# Substitutions in a minibinder against a Leptospira MarR family regulator

The target was a DNA-binding MarR family transcriptional regulator from Leptospira, or possibly one domain of it.

Target sequence: MSRELPKRFRSVRYFDRISSEIADIVRFEMEKLGYPGLTTSHFEILTFLLRSKVPINMTQIAKTIEKTKPTCTVLVNRLVKEGLVERNPSPNDGREWALLLSTDGKKIRKKIVTISAKLLSLQTWGISKENEDILYPILEEIYKHIRNKREN

Starting binder sequence: MTREEVFEKFFEVLKKKAPELTESEYEFAVDYLRGSSEQAYTNPQYLAENQEDLGFFIEAIIENR

Predicted structure:
Amino acid sequence: MSRELPKRFRSVRYFDRISSEIADIVRFEMEKLGYPGLTTSHFEILTFLLRSKVPINMTQIAKTIEKTKPTCTVLVNRLVKEGLVERNPSPNDGREWALLLSTDGKKIRKKIVTISAKLLSLQTWGISKENEDILYPILEEIYKHIRNKREN
Amino acid sequence: MTREEVFEKFFEVLKKKAPELTESEYEFAVDYLRGSSEQAYTNPQYLAENQEDLGFFIEAIIENR
């Protein structure tokens, strides 16, 4: 009887390969739409802007996707360069930009939603509803631990 | 219509069209559709757009199974 790697070694592999698969889905699907090289973080900003319906500033983006403002600026600049996001002067703060999906970004709204659904359906990934409920709190605990280490 | 009443309606539609979705999928569909502004819940135009997006989401879930 052949033996698999011990559970703790396999967990590192599983996290890495699952994360890579999620990133590949985003990159592949967005590339098919004409937007090569986008990451899950770029996509997260797109979905946030789509849901918000109103102009959003960089502070709100950084809070929502849980990254620093400099990181979000880099991500947004790429989305503006690709023509998916537009910058306008903020009506409430002339020094901070108001961000929206561009006309081209709005045209792919159905595609953005479709990709989101594909990423979020753990049942299409073969996990039972019961096990999904078990998994979510565990993932949250790990994420919060990692986030606390970075902030400290 | 209050914000809570709008979300109750979205939940009813989602559960009726796709009863096999996991609780996490329901929760994320709600989060996906909420938006960050009061207008996303009270403006009739945005309500219609959000219901259309819910339809896209359900279609994609069913199609990928």

All structures and binding outcomes described here were predicted by computation, not measured.

## Glutamine in place of Tyr32

The first variant put glutamine in place of Tyr32, in the binder's second helix. The tyrosine made a backbone hydrogen bond with target Arg51 and lay against Arg51, Val113 and Ser116. Predicted affinity diminished versus the starting design, which was kept. Gln32 could not be placed reliably, but a flexible amide probably covered this patch less well than an aromatic ring.

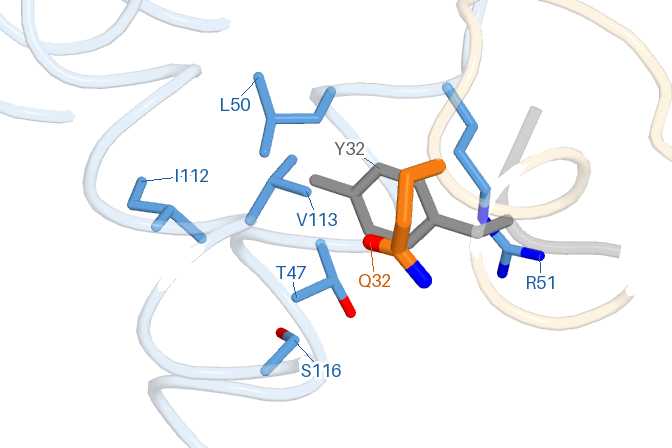
Glutamine (orange) in place of binder Tyr32 (gray), with target residues in blue, including Arg51, Val113 and Ser116. Only one of the repeated predictions is pictured each time, with dashes for its possible hydrogen bonds; only those that persist from model to model count as bonds in the text.

## Tyrosine in place of Thr22

Thr22, in a binder loop, had no lasting contact with the target. Introducing tyrosine there was predicted to lower binding sharply. No dependable complex emerged, and the contacts did not explain the loss.

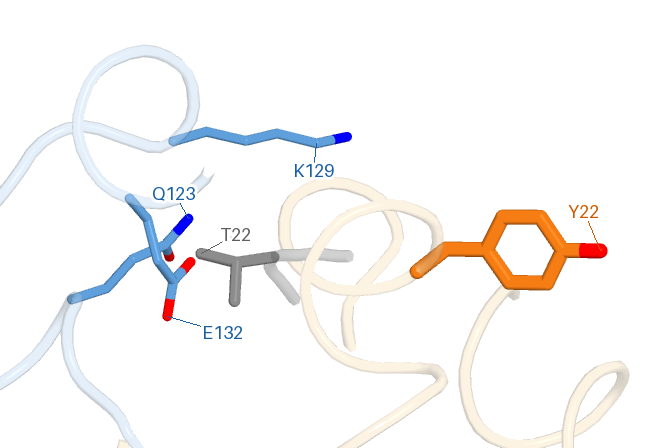
Tyrosine in place of Thr22, overlaid on the earlier pose near target Gln123, Lys129 and Glu132.

## Glutamine in place of Glu20 and isoleucine in place of Ala60

This variant combined glutamine in place of Glu20, a first-helix residue without regular target contact, and isoleucine in place of Ala60, which met target Thr114 from the third helix. Compared with the best design so far, the pair was predicted to reduce affinity greatly. The binder's position became uncertain. Isoleucine may have crowded Thr114, although neither substitution was tested alone.

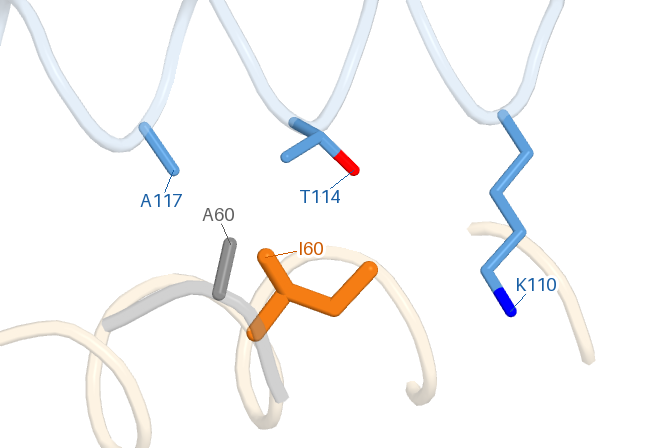
Isoleucine in place of Ala60, overlaid on the earlier pose near target Lys110, Thr114 and Ala117.

## Tyrosine in place of Glu23

Glu23, in the binder's second helix, only grazed target Lys129. With tyrosine in its place, computed affinity diminished. The new contacts were unresolved, but removing a negative charge near the lysine could have cost some electrostatic attraction.

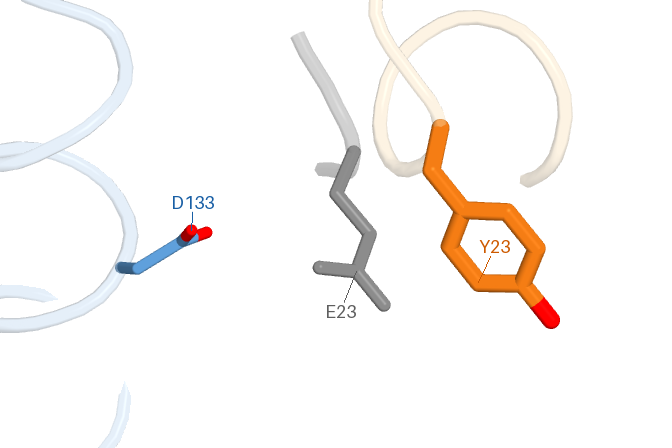
Tyrosine in place of Glu23, overlaid on the earlier pose near target Asp133.

## Alanine in place of Asn64

Asn64, in the binder's third helix, brushed target Lys118 and Thr124. Introducing alanine there was expected to lower binding. The model settled on no trustworthy arrangement. Perhaps the amide suited these polar neighbours, to which a methyl group could offer no hydrogen bond.

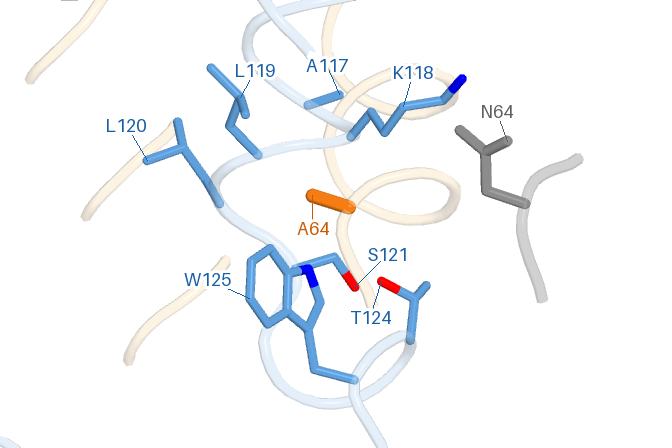
Alanine in place of Asn64, overlaid on the earlier pose near target Lys118, Ser121 and Thr124.

## Tyrosine in place of Glu59

The next variant had tyrosine in place of Glu59, a third-helix residue that formed a salt bridge with target Lys110. Compared with the best design so far, it was predicted to reduce affinity. Its binding geometry was unclear, though loss of the charge pair was a plausible cause.

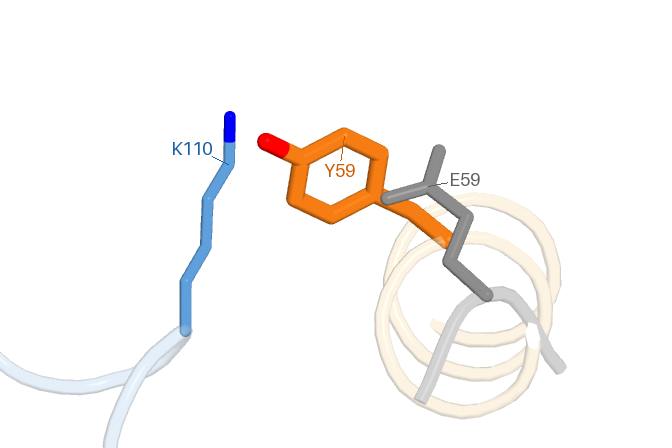
Tyrosine in place of Glu59, beside target Lys110.

## Glutamine in place of Tyr46 and glutamate in place of Phe56

Binder Tyr46, in a loop, rested on target Lys53 and Val54 and hydrogen-bonded to the Lys53 backbone. Binder Phe56, in the third helix, covered target Lys110 and Val113. With glutamine and glutamate in their respective places, predicted affinity diminished. Neither new side chain could be located with confidence. A carboxylate would probably suit the nonpolar valine poorly, but either substitution could have been responsible.

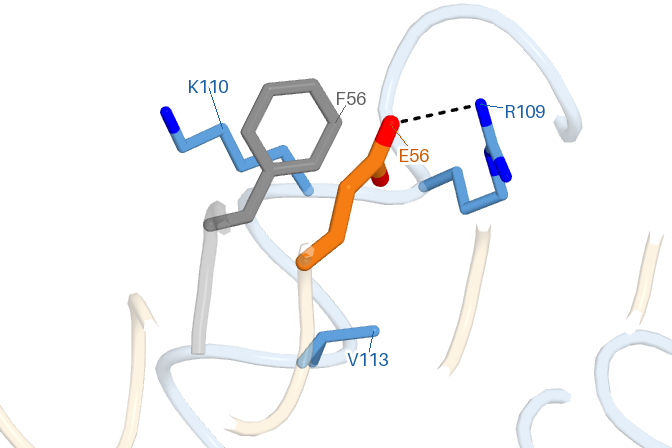
Glutamate in place of Phe56, with target Arg109, Lys110 and Val113.

## Proline in place of Arg34 and tryptophan in place of Phe56

Arg34, in the binder's second helix, made marginal contact with target Arg51, while binder Phe56 sat on target Lys110 and Val113. Introducing proline and tryptophan, respectively, was predicted to lower binding. There was no reliable structure to inspect. Proline tends to disrupt helices and tryptophan may have been too bulky, but their effects were not separated.

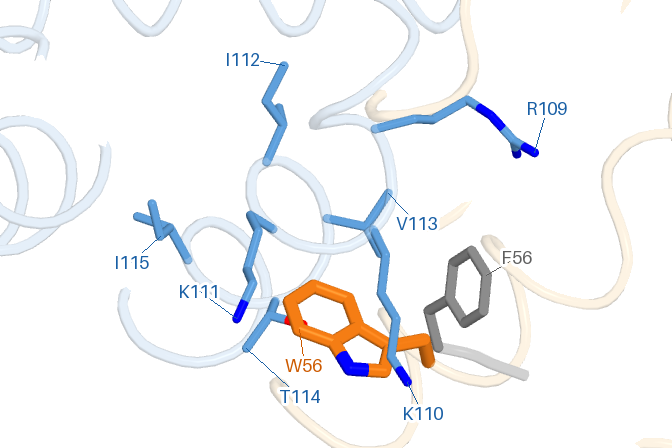
Tryptophan in place of Phe56, overlaid on the earlier pose near target Lys110, Val113 and Thr114.

## Lysine in place of Glu52 and glutamate in place of Asp53

Here the binder's third helix received lysine in place of Glu52 and glutamate in place of Asp53. Both original acids formed salt bridges with target Arg109, and Asp53 also paired with target Lys53 and touched Val113. Compared with the best design so far, the variant was predicted to reduce affinity. Its contacts remained uncertain. The lysine may have repelled this basic patch, or the longer glutamate may have misplaced its charge.

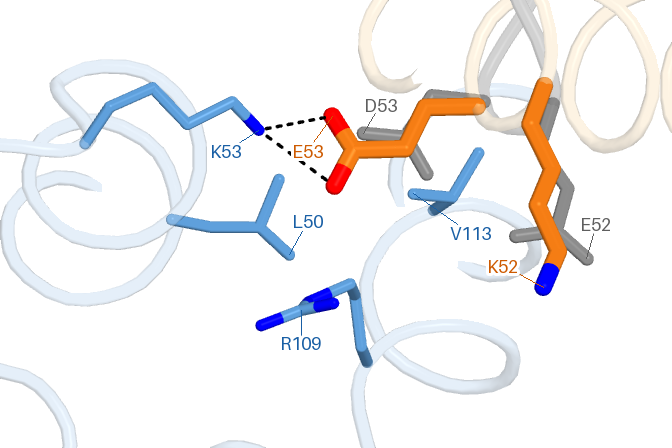
Lysine in place of Glu52 and glutamate in place of Asp53, with target Leu50, Lys53, Arg109 and Val113.

## Histidine in place of Asn43

Asn43, in a binder loop, had no consistent partner on the target. With histidine in its place, predicted affinity improved over the starting design, and His43 was carried forward. The histidine lay against target Val54. Elsewhere, binder Phe28 gained contact with target Ala117, while binder Tyr46 lost its hydrogen bond to the target backbone. The ring probably gave the valine a broader packing surface than the amide had.

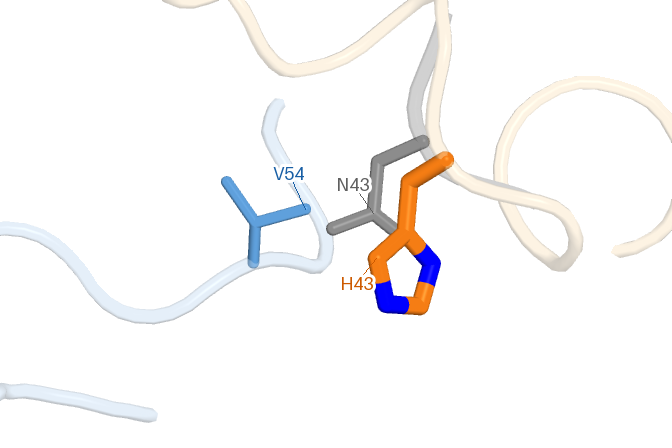
Histidine in place of Asn43 beside target Val54, with the earlier binder overlaid on the new pose.

## Leucine in place of Ile61

Ile61, in the binder's third helix, did not regularly touch the target. Introducing leucine there was predicted to lower binding, so the His43 design remained the best so far. Leu61 made no stable target contact either. Binder Tyr32 gained contact with target Leu120 and binder Phe28 lost contact with target Ala117, suggesting an indirect effect through the binder's own packing.

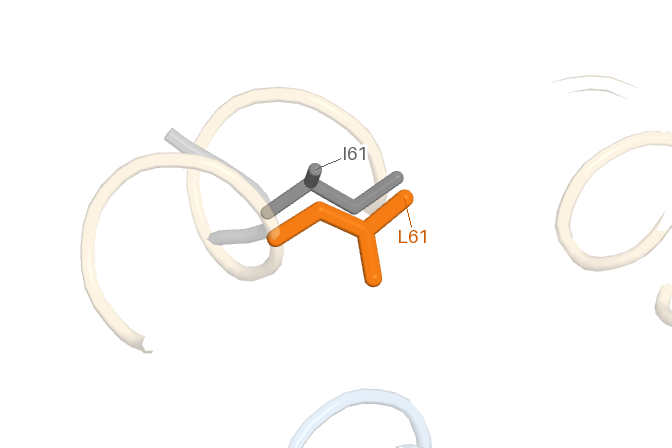
Leucine in place of Ile61, with no target residue near enough to be drawn.

## Tyrosine in place of Phe56

Tyrosine in place of Phe56 added a hydroxyl to the binder ring that covered target Lys110 and Val113. Compared with the best design so far, this was predicted to reduce affinity greatly. No convincing bound arrangement was found. The site may have lacked either room or a hydrogen-bond partner for the hydroxyl.

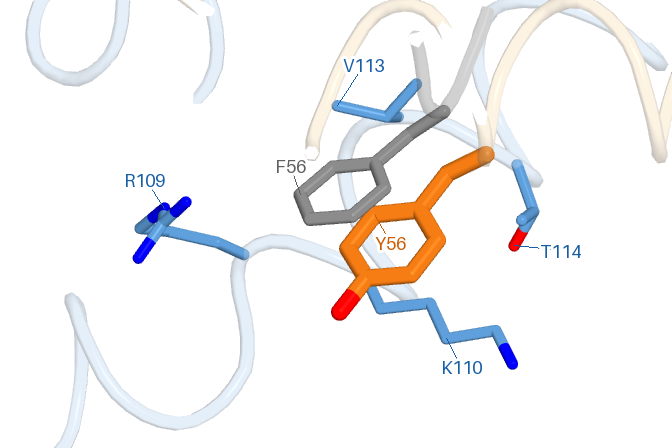
Tyrosine in place of Phe56, with target Arg109, Lys110, Val113 and Thr114.

## Tyrosine in place of Phe28 and asparagine in place of Gly35

In the binder's second helix, Phe28 lay against target Ala117, Leu120 and Ser121, and Gly35 made a backbone hydrogen bond with target Arg51. With tyrosine and asparagine in their respective places, computed affinity fell far below that of the best design so far. The complex was too uncertain to assign contacts. Both substitutions added bulk and polarity, and either might have hindered a close approach.

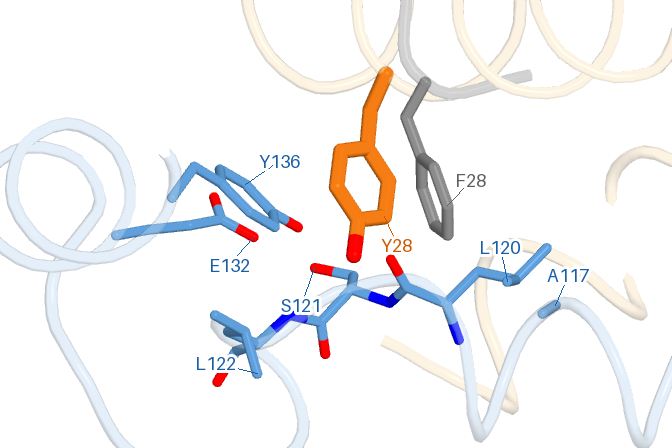
Tyrosine in place of Phe28, overlaid on the earlier pose near target Ala117, Leu120 and Ser121.

## Valine in place of Phe28 and leucine in place of Phe56

Binder Phe28 met target Ala117, Leu120 and Ser121, and binder Phe56 met target Lys110 and Val113. Introducing valine and leucine, respectively, was expected to lower binding. Val28 reached only Leu120, and Leu56 only Lys110. Binder Glu59 also lost its salt bridge to Lys110, although binder Glu23 gained contact with target Lys129, and binder Tyr32 and Phe57 with target Leu120. One or both smaller side chains probably left the interface underfilled.

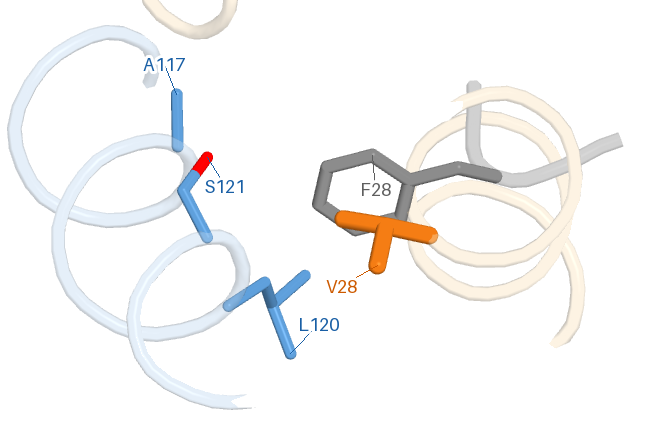
Valine in place of Phe28, with target Ala117, Leu120 and Ser121.

## Leucine in place of both Phe28 and Ile61

This variant put leucine in place of Phe28, which touched target Ala117, Leu120 and Ser121, and of Ile61, which had no regular target partner. Compared with the best design so far, the pair was predicted to enhance affinity greatly, and both leucines were carried forward with His43.

Leu28 nestled against Leu120 and Ser121, while Leu61 skimmed Ala117 and Ser121. Binder Tyr32 gained a hydrogen bond to target Arg51, and binder Gln39 settled against target Ser52 and hydrogen-bonded to its backbone. Because Leu61 alone had been unfavorable, the gain appeared to depend on Leu28, by itself or in cooperation with Leu61. Its shape may have let the second helix seat better.

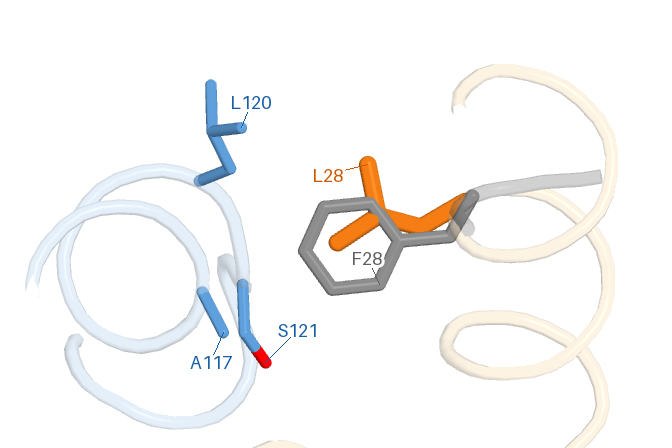
Leucine in place of Phe28, with target Ala117, Leu120 and Ser121.

## Methionine in place of Leu28 and aspartate in place of Ser36

Binder Leu28 rested on target Leu120 and Ser121, and Ser36, further along the same binder helix, now just grazed target Arg51. With methionine and aspartate in their respective places, predicted affinity diminished steeply, and neither was kept. Asp36 formed a salt bridge with Arg51, but Met28 retained only Ser121, the binder shifted, and its Tyr32 lost a hydrogen bond to Arg51. The new charge pair apparently could not offset the altered fit, whichever substitution caused it.

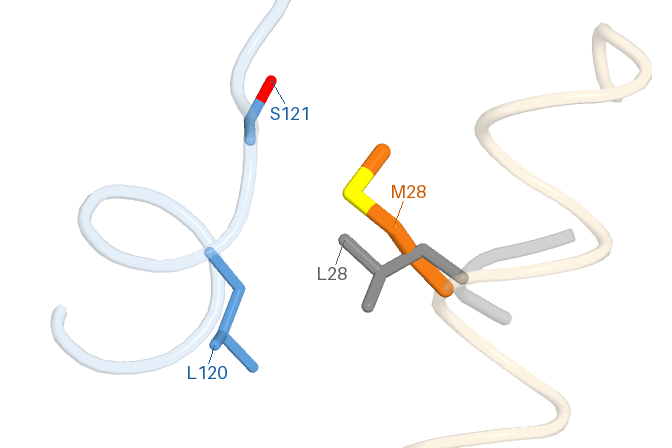
Methionine in place of Leu28, with target Leu120 and Ser121.

## Asparagine in place of Tyr46

The binder's loop residue Tyr46 still lay against target Lys53 and Val54. Introducing asparagine there was predicted to raise binding, and the substitution was kept. Asn46 touched only Lys53, but binder Asn50 now met that lysine too. Binder Leu61 made fuller contact with target Ala117, and binder Asn64 hydrogen-bonded to target Thr124. The smaller residue may have helped the third helix settle. Glutamine here had been tested only alongside Glu56 and without His43, so it offered no clean comparison.

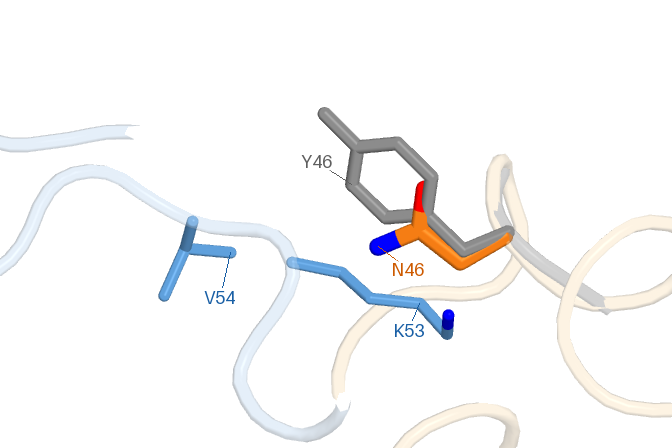
Asparagine in place of Tyr46, with target Lys53 and Val54.

## The resulting design

The best design overall carried leucine in place of Phe28 and Ile61, histidine in place of Asn43 and asparagine in place of Tyr46. Its predicted binding was far better than that of the starting design, and its interface was modelled with confidence.

Final binder sequence: MTREEVFEKFFEVLKKKAPELTESEYELAVDYLRGSSEQAYTHPQNLAENQEDLGFFIEALIENR

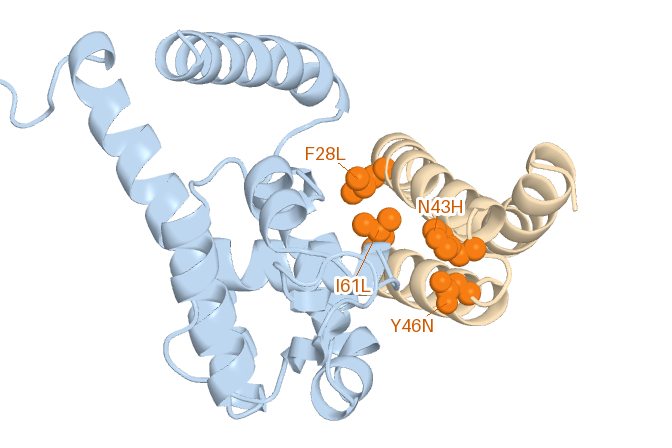
The final complex, with the target in pale blue, the binder in pale orange and side chains that differ from the start as orange spheres.

## What the predictions favored against this target

The predictions favored a closely fitted nonpolar centre, with binder Leu28, Phe56, Phe57, Ala60 and Leu61 covering the target surface from Lys110 to Ser121. Leucine did best at position 28, when paired with Leu61. Every variant that replaced Phe56 fared worse, although only tyrosine was tested alone.

Around this centre, they favored acids facing the target's basic residues. Binder Glu49 and Asp53 paired with target Lys53 and Arg109, binder Glu52 with Arg109, and binder Glu27 with target Lys129. Binder Ser24, Tyr32, Gln39 and Asn64 made hydrogen bonds with target Glu132, Arg51, Ser52 and Thr124, respectively. In the binder loop, the preferred combination was histidine at 43 against target Val54 and a compact asparagine at 46 against target Lys53.

The predictions argued against removing the ring of binder Tyr32 or the amide of Asn64, and against tyrosine at binder positions 22, 23, 56 or 59. Paired substitutions gave less certain warnings against proline in the second helix, extra bulk at Ala60 and a positive charge facing target Arg109.